A tryptophan lies on a strand of the target, a DUF5655 domain-containing protein from a Bacillota bacterium. It is the only tryptophan at the site considered here, where strands bearing aromatic and polar side chains meet loops rich in arginine and lysine.

Target sequence: MDWYFTGSEWALPLFEAARQAILEAAGPGGSMTVQKTQIAFRIGPPGGCRPLQFAFLWLPRDGRRLPRAEGRPQRYLALTFGLGRREENPRIAAASEPYPGRFTHHMPLGAPSDLDETVRSWLREAAVFAVEKQRRRK

The binder is a 70-residue miniprotein with three helices, and it starts as: SAMEAMEEFLIEMLEEVSPDEDQDLTIDFTYEQYQRLRAQGPRTRRARRLLRRLRRLLREKRREAARRNQ

Predicted structure:
Amino acid sequence: MDWYFTGSEWALPLFEAARQAILEAAGPGGSMTVQKTQIAFRIGPPGGCRPLQFAFLWLPRDGRRLPRAEGRPQRYLALTFGLGRREENPRIAAASEPYPGRFTHHMPLGAPSDLDETVRSWLREAAVFAVEKQRRRK
Amino acid sequence: SAMEAMEEFLIEMLEEVSPDEDQDLTIDFTYEQYQRLRAQGPRTRRARRLLRRLRRLLREKRREAARRNQ
Repeated sequence: MDWYFTGSEWALPLFEAARQAILEAAGPGGSMTVQKTQIAFRIGPPGGCRPLQFAFLWLPRDGRRLPRAEGRPQRYLALTFGLGRREENPRIAAASEPYPGRFTHHMPLGAPSDLDETVRSWLREAAVFAVEKQRRRK
Repeated sequence: SAMEAMEEFLIEMLEEVSPDEDQDLTIDFTYEQYQRLRAQGPRTRRARRLLRRLRRLLREKRREAARRNQ
């Protein structure tokens, strides 16, 4: 956790707010893994079922960044999540449909207050979508 | 260079994909970023090998999606 934000300690309070909101959306089966390139959030315990990634956080570095848009903060922590529909809110910086019926969304988080009810609702929807997608795989 | 750094970052993202979990979002994001670079092609042998893995994973995910729509 701390090593991911080495050199970017400004983001730690923001990460804590995001972590809380994302894990709350996932419920008791939610977990996170700190990776070299991102912080991934999953549903499902390891060992019995495959964990299902429904969201991740990432810092814009090494050339990776969100498209510039009006109102995008100069420094931000990026949030990525998947829905079964395309969300058209201006807070979404980019979205794609890599497979029919699955829409990957990317947005910047600039302050802990950005983890508001709108974002929390999207995260809950993303968690539900991941679980429903798992039911269909069998 | 900035392009080389981005390519290495994408390789690192792909290396973090595990068969032990469903990482659809990570695969999608890696492919989105790769599409922005594909006109230039991979620069290293390591990048070429990992790109082949990425393409294979995407084919598998597309087949899964097609089966769900039957």

All structures and binding outcomes here are predictions from modelled complexes of target and binder, not measurements. Each trial makes one or more replacements in the template, meaning the best binder so far, and is compared with it. Replacements always refer to the binder.

Problem: Would E16Y in helix 1, E21R in the following loop and L25M in helix 2 together help or hurt the predicted interaction?

Solution: Neither, really. The starting binder cannot be placed reliably on the target. In the variant, Y16 rests on target T33, M25 rests on target Q53 and R21 grazes target R50, but these contacts bring no clear advantage. The template stays.

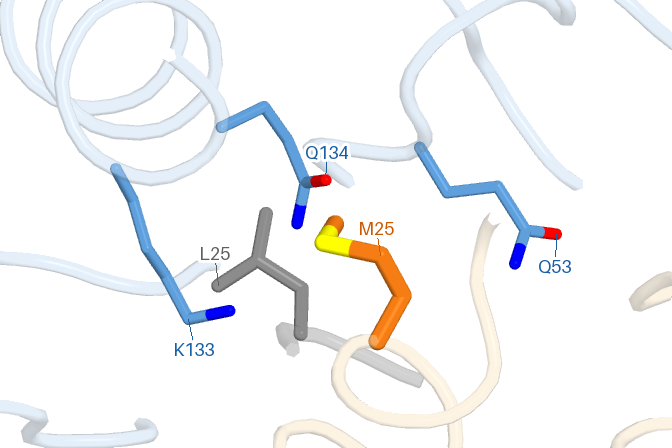
L25M near target Q53, K133 and Q134, with the old binder laid onto the new pose, the old side chain gray, the new one orange and target residues blue. The close-ups each come from a single predicted structure, whose polar contacts are dashed; some don't hold up in repeat predictions, and the text doesn't count them.

Problem: Is the helix 2 variant L25K, D28T, F29H predicted to strengthen or weaken binding?

Solution: Predicted to weaken it. Neither binder has a dependable placement, so contacts cannot say why. Trading leucine and phenylalanine for more polar residues may remove useful hydrophobic surface.

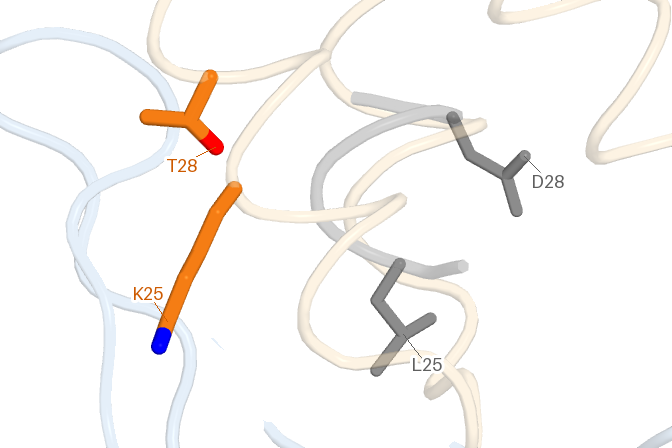
L25K and D28T, with the old binder laid onto the new pose and no target residue near enough to draw.

Problem: What happens to predicted affinity when T26Q is introduced into helix 2?

Solution: It holds steady. One neutral polar side chain replaces another, and the binder's position remains uncertain. The replacement is dropped.

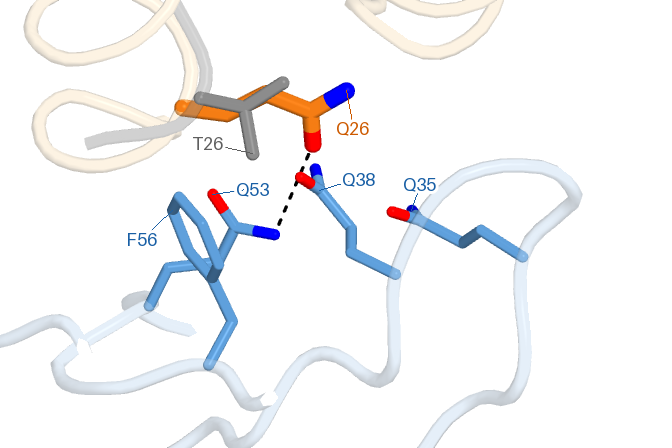
T26Q with target Q35, Q38, Q53 and F56.

Problem: How does modelled binding shift, if at all, with F9Y in helix 1?

Solution: It hardly shifts. Adding a hydroxyl to the ring leaves the binder without a settled position, and the template keeps F9.

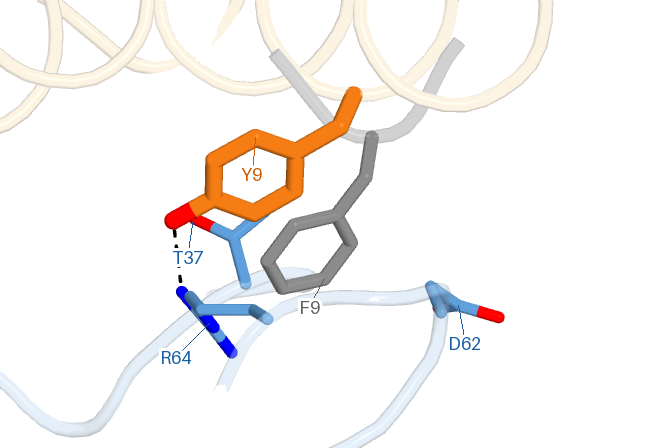
F9Y with target T37, D62 and R64.

Problem: With L25E in helix 2 and R62N and E64R in helix 3, would the binder be expected to hold the target more firmly?

Solution: No, less firmly. There are no trustworthy contacts to compare. As with L25K, a charge replaces the leucine, which hints that this position prefers a nonpolar residue, although both trials include other replacements.

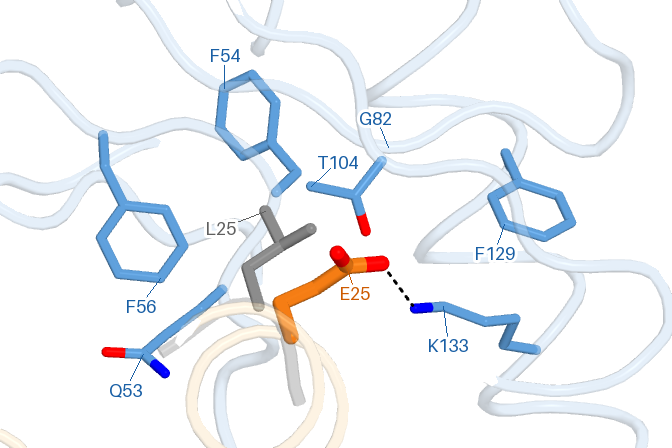
L25E with target residues including Q53, F54, F56 and K133.

Problem: Would Q33M in helix 2 help or hurt the predicted interaction?

Solution: Help, by a large margin. The binder now takes a defined position, with helix 2 against the target's strands. M33 itself only brushes target H106, too little to explain the gain. Perhaps a flexible nonpolar side chain suits the edge of this aromatic patch better than an amide does. Q33M enters the template.

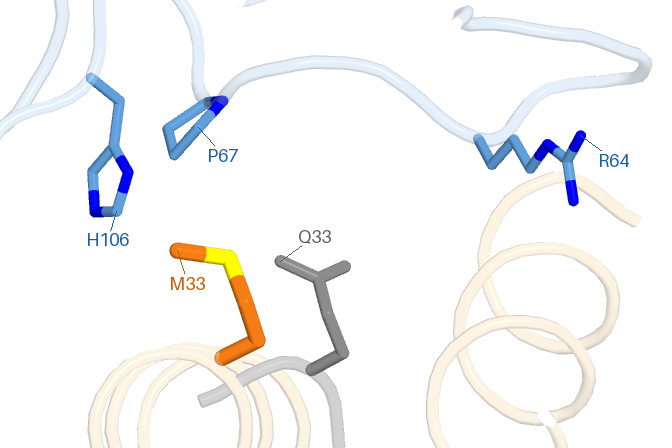
Q33M with target R64, P67 and H106.

Problem: Is E12W in helix 1 predicted to strengthen or weaken binding?

Solution: Predicted to weaken it greatly. Binder E12 lies against target K36 and T37 and forms a salt bridge with the lysine. Tryptophan still touches K36 but loses the bridge and the T37 contact, and binder F9 leaves target W58. Bulk seems a poor substitute for negative charge beside this loop.

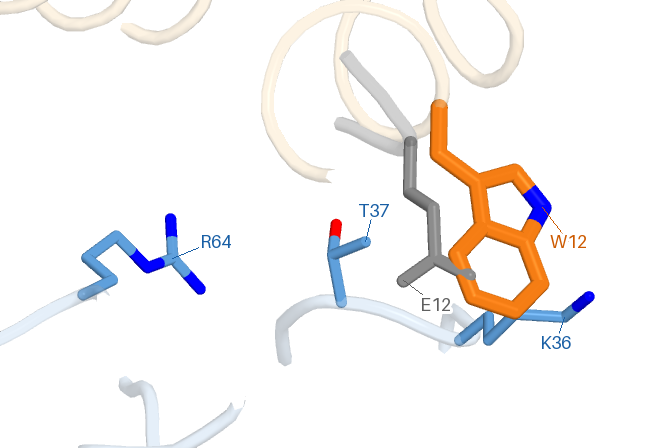
E12W with target K36, T37 and R64.

Problem: What happens to computed affinity when F29L is introduced into helix 2?

Solution: It falls sharply. Binder F29 nestles among the rings of target F56, W58 and H106. With leucine the binder shifts, and L29 meets target Q38, F56, R64 and T80. Helix 2 gains contacts at target P98 and Y99, but binder M6, F9 and M13 leave target R64, W58 and F56, respectively. The flat ring probably sets an orientation that also lets helix 1 engage.

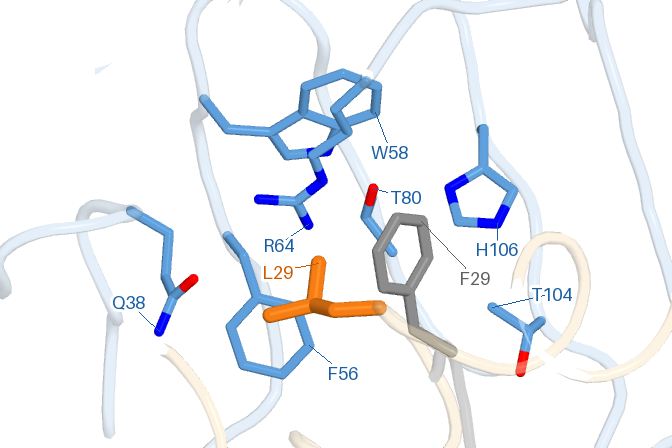
F29L with target residues including F56, W58 and H106.

Problem: How does predicted binding shift, if at all, with T30S and M33Q in helix 2 and E60R in helix 3?

Solution: It shifts far downward. Positions 30 and 60 have no lasting target contact before or after, while residue 33 trades a light touch on target H106 for one on R64. Helix 3 gains contacts at target P98 and Y99, but binder M13 leaves target F56, and the hydrogen bonds from binder D22 and N69 to target Q53 and R137 disappear. Given the earlier effect of Q33M alone, its reversal is the likeliest cause.

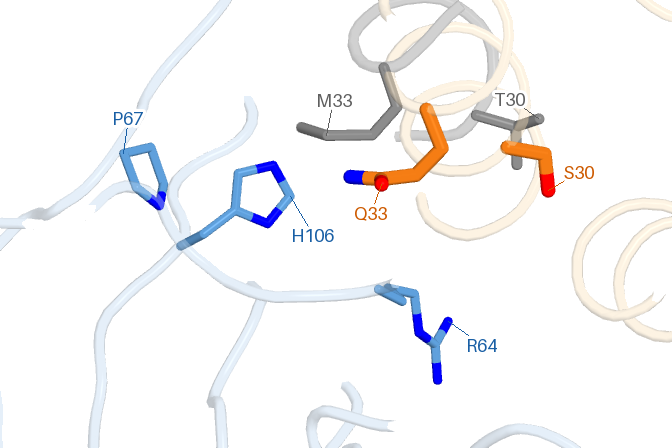
M33Q and T30S with target R64, P67 and H106.

Problem: With D22G in the loop between helices 1 and 2, would the modelled binder hold on more firmly?

Solution: No, about as firmly as before. Glycine gives up the aspartate's contacts with target R50 and L52 and its salt bridge to R137, but retains the backbone-to-backbone hydrogen bond with target Q53. Binder E16 gains a hydrogen bond to target Q35, and binder Q23 reaches target R42, which may compensate. The template keeps D22.

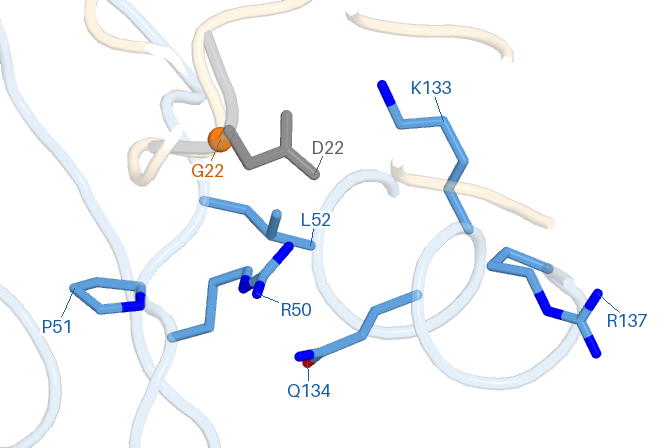
D22G with target residues including R50, L52 and R137.

Problem: Would E12S in helix 1, with L25Y and R36L in helix 2, help or hurt the computed interaction?

Solution: Hurt, badly, and the binder no longer docks convincingly. In the template, E12 pairs with target K36, R36 skims target P67, A94 and A95, and L25 sits in a pocket of target Q53, F54, A55, F56, T80 and F81. Losing the charge pair and crowding the pocket with tyrosine are both plausible causes, and this trial cannot separate them.

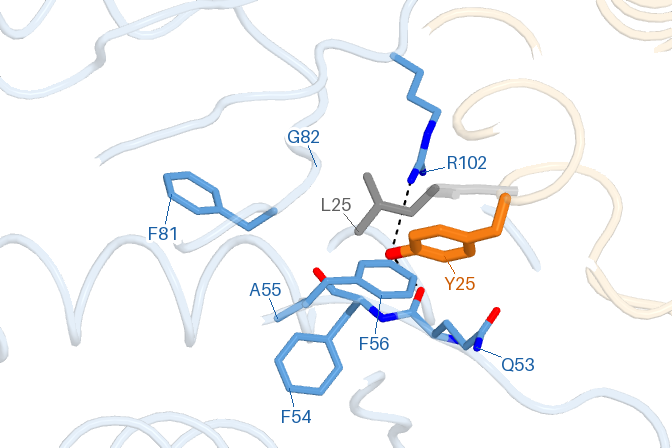
L25Y with target residues including F54, A55, F56 and F81.

Problem: Is L25F alone predicted to strengthen or weaken binding?

Solution: Predicted to weaken it greatly. This helix 2 residue still touches target Q53, F54 and F56 but loses A55, T80 and F81. The binder moves much as it does with F29L, gaining contacts at target P98, Y99 and T104 while binder M6, F9 and M13 lose packing. The pocket appears to select for shape as well as hydrophobicity, fitting branched leucine better than a rigid ring.

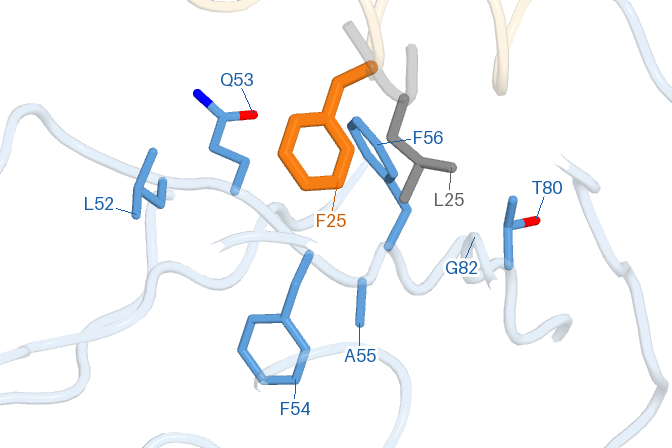
L25F with target residues including Q53, F54, A55, F56 and T80.

Problem: What happens to predicted affinity when Q23N in the first loop, Q40R in helix 2 and A65M in helix 3 are introduced together?

Solution: It rises. Where binder Q23 leans on target Q53, the shorter N23 hydrogen-bonds to target R42. Binder E21 and the backbone of D22 also gain contacts with that arginine, and D22 changes how it bonds to the backbone of target Q53. M65 lies against target Y99, whereas alanine has no lasting contact, and position 40 has none in either form. A better-seated loop and methionine against an aromatic ring may both contribute, but neither is tested alone. All three replacements enter the template.

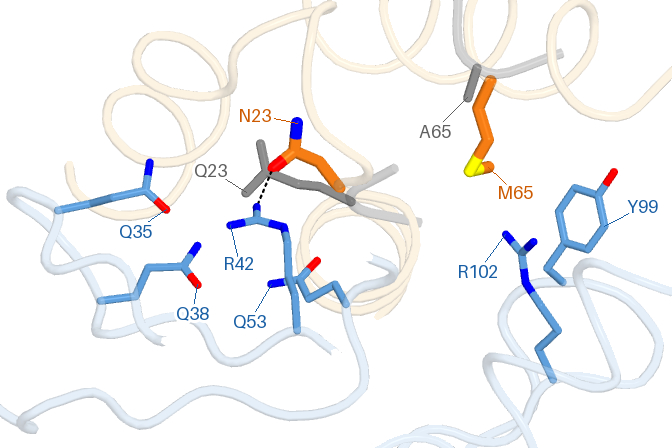
Q23N and A65M with target residues including R42, Q53 and Y99.

Problem: How does modelled binding shift, if at all, with E32A in helix 2?

Solution: It shifts downward. Binder E32 hydrogen-bonds to target S96, T104 and H106, whose hydroxyls and imidazole suit a carboxylate. Alanine cannot make these bonds and touches target P98 instead. Binder Y31 gains contact with target Y99, but binder E12 loses target K36 and T37. The polar network may therefore steady distant parts of the interface too.

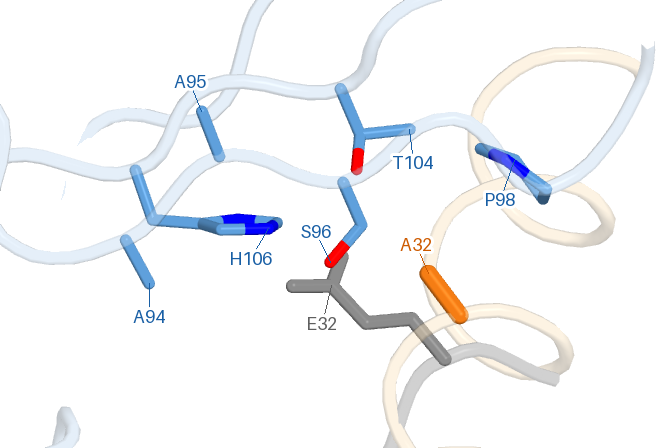
E32A with target residues including S96, P98, T104 and H106.

Problem: With F9G in helix 1 and D24N and D28S in helix 2, would the binder be expected to hold on more firmly?

Solution: No, far less firmly. Binder F9 rests against target T37, W58 and R64, whereas glycine only just reaches T37 and generally destabilizes helices. Binder D24 forms salt bridges with target R102 and K133, and binder D28 also pairs with R102. Their neutral replacements lose these bridges, though S28 keeps contact with target P98. Lost packing and lost charge pairing could each contribute.

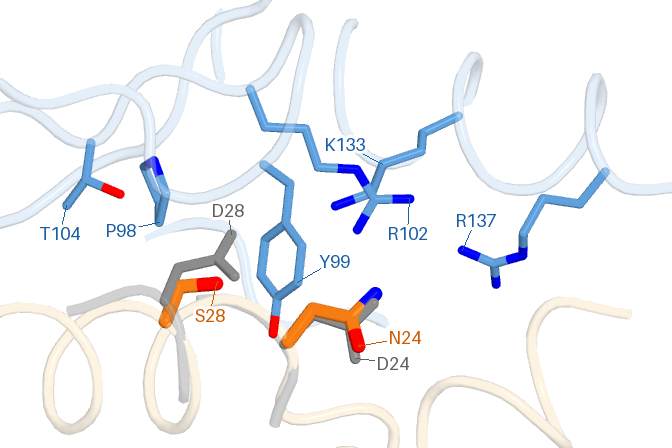
D28S and D24N with target residues including P98, R102 and K133.

Problem: Would D22E in the first loop, T26N in helix 2 and M65V in helix 3 help or hurt the predicted interaction?

Solution: Hurt, severely, leaving no reliable placement. In the template, D22 hydrogen-bonds to target R42 and Q53 and touches L52, T26 hydrogen-bonds to target Q38 and Q53, and M65 meets target Y99. Each replacement keeps the broad chemical class but changes length or branching, so geometry probably matters at one or more of these positions.

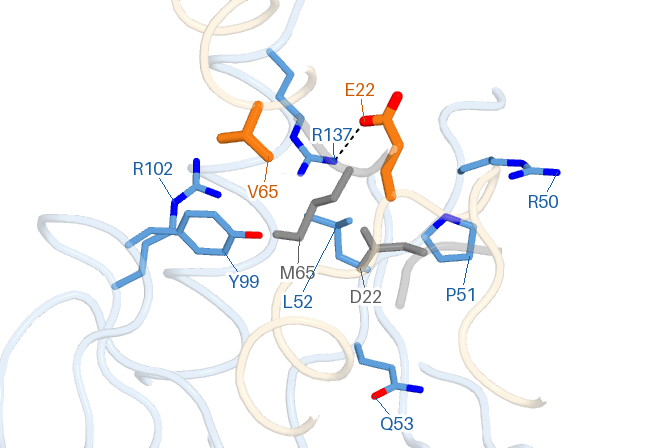
D22E and M65V with target residues including L52, Q53 and Y99.

Problem: Is E21T in the first loop predicted to strengthen or weaken binding?

Solution: Neither; predicted binding stays about the same. Threonine loses the salt bridge to target R42 but still lies against it and keeps the backbone hydrogen bond to target R50. This particular charge pair seems dispensable. The template keeps E21.

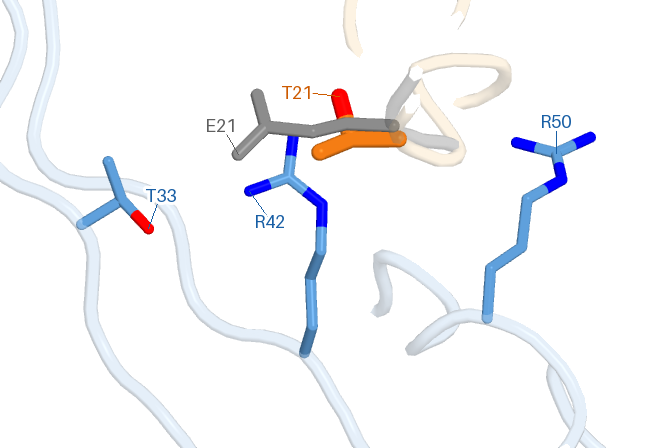
E21T with target T33, R42 and R50.

Problem: What happens to computed affinity with E16Q in helix 1 and T26E and R36L in helix 2?

Solution: It falls steeply. Binder E16 hydrogen-bonds along the target's Q35, K36 and T37 loop, including its backbone, while Q16 merely rests on Q35. E26 still bonds to target Q53 and now touches F56, but loses Q38. L36 gives up the arginine's faint contacts. Binder F9, E12 and M13 also lose packing, and gains such as a salt bridge from binder D22 to target R137 do not make up the difference. A carboxylate may suit the loop's backbone better than an amide does, though E16Q is not isolated here.

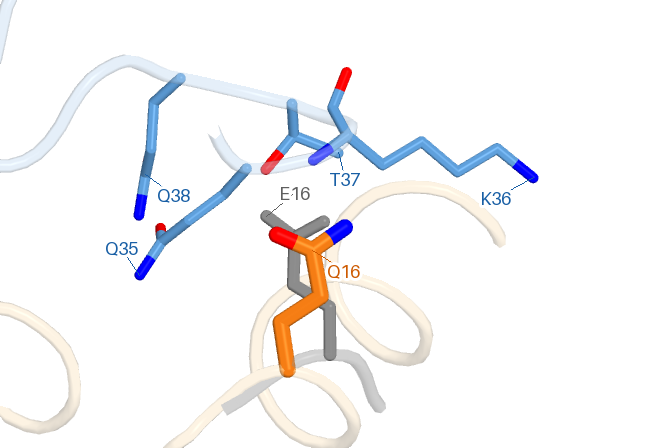
E16Q with target Q35, K36, T37 and Q38.

The best design overall carries Q23N, Q33M, Q40R and A65M. It has a confidently modelled interface and is predicted to bind far better than the start.

Final sequence: SAMEAMEEFLIEMLEEVSPDEDNDLTIDFTYEMYQRLRARGPRTRRARRLLRRLRRLLREKRREMARRNQ

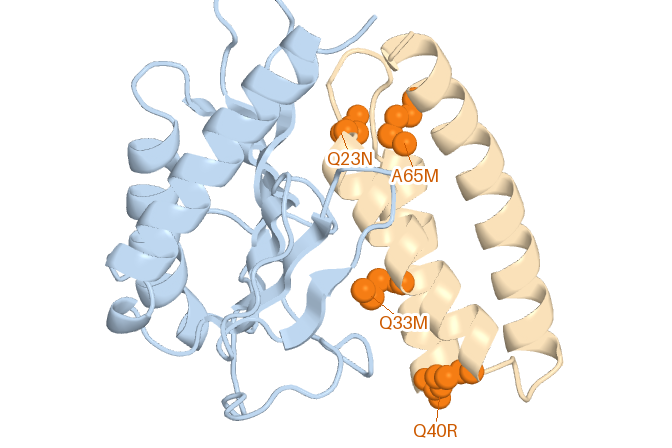
The whole final complex, with the target pale blue, the binder pale orange and side chains that differ from the start as orange spheres.

Against this target, the predictions favor a closely fitted hydrophobic core on helix 2: leucine at binder position 25 in the pocket around target F54, F56 and F81, phenylalanine at 29 among target F56, W58 and H106, and methionine at 33 beside H106. Single replacements support each choice. Binder F9 and M13 extend this packing from helix 1.

Around the core, the models favor acidic side chains. Binder E12 pairs with target K36, and binder E32 bonds to target S96, T104 and H106. Evidence from combined replacements, which is less certain, supports binder E16 at the target's Q35 to T37 loop and binder D24 and D28 near target R102. It also supports binder T26 bonding to target Q38 and Q53, binder N23 bonding to target R42, and binder M65 on target Y99. The binder's loop tolerates threonine at 21 or glycine at 22, each of which preserves backbone hydrogen bonding.

The predictions argue against an aromatic ring, and probably a charge, at binder position 25, against leucine at 29 or glutamine at 33, and against removing the carboxylates at 12 and 32. They also disfavor gaining contacts near target P98 and Y99 at the cost of helix 1's hold on the target.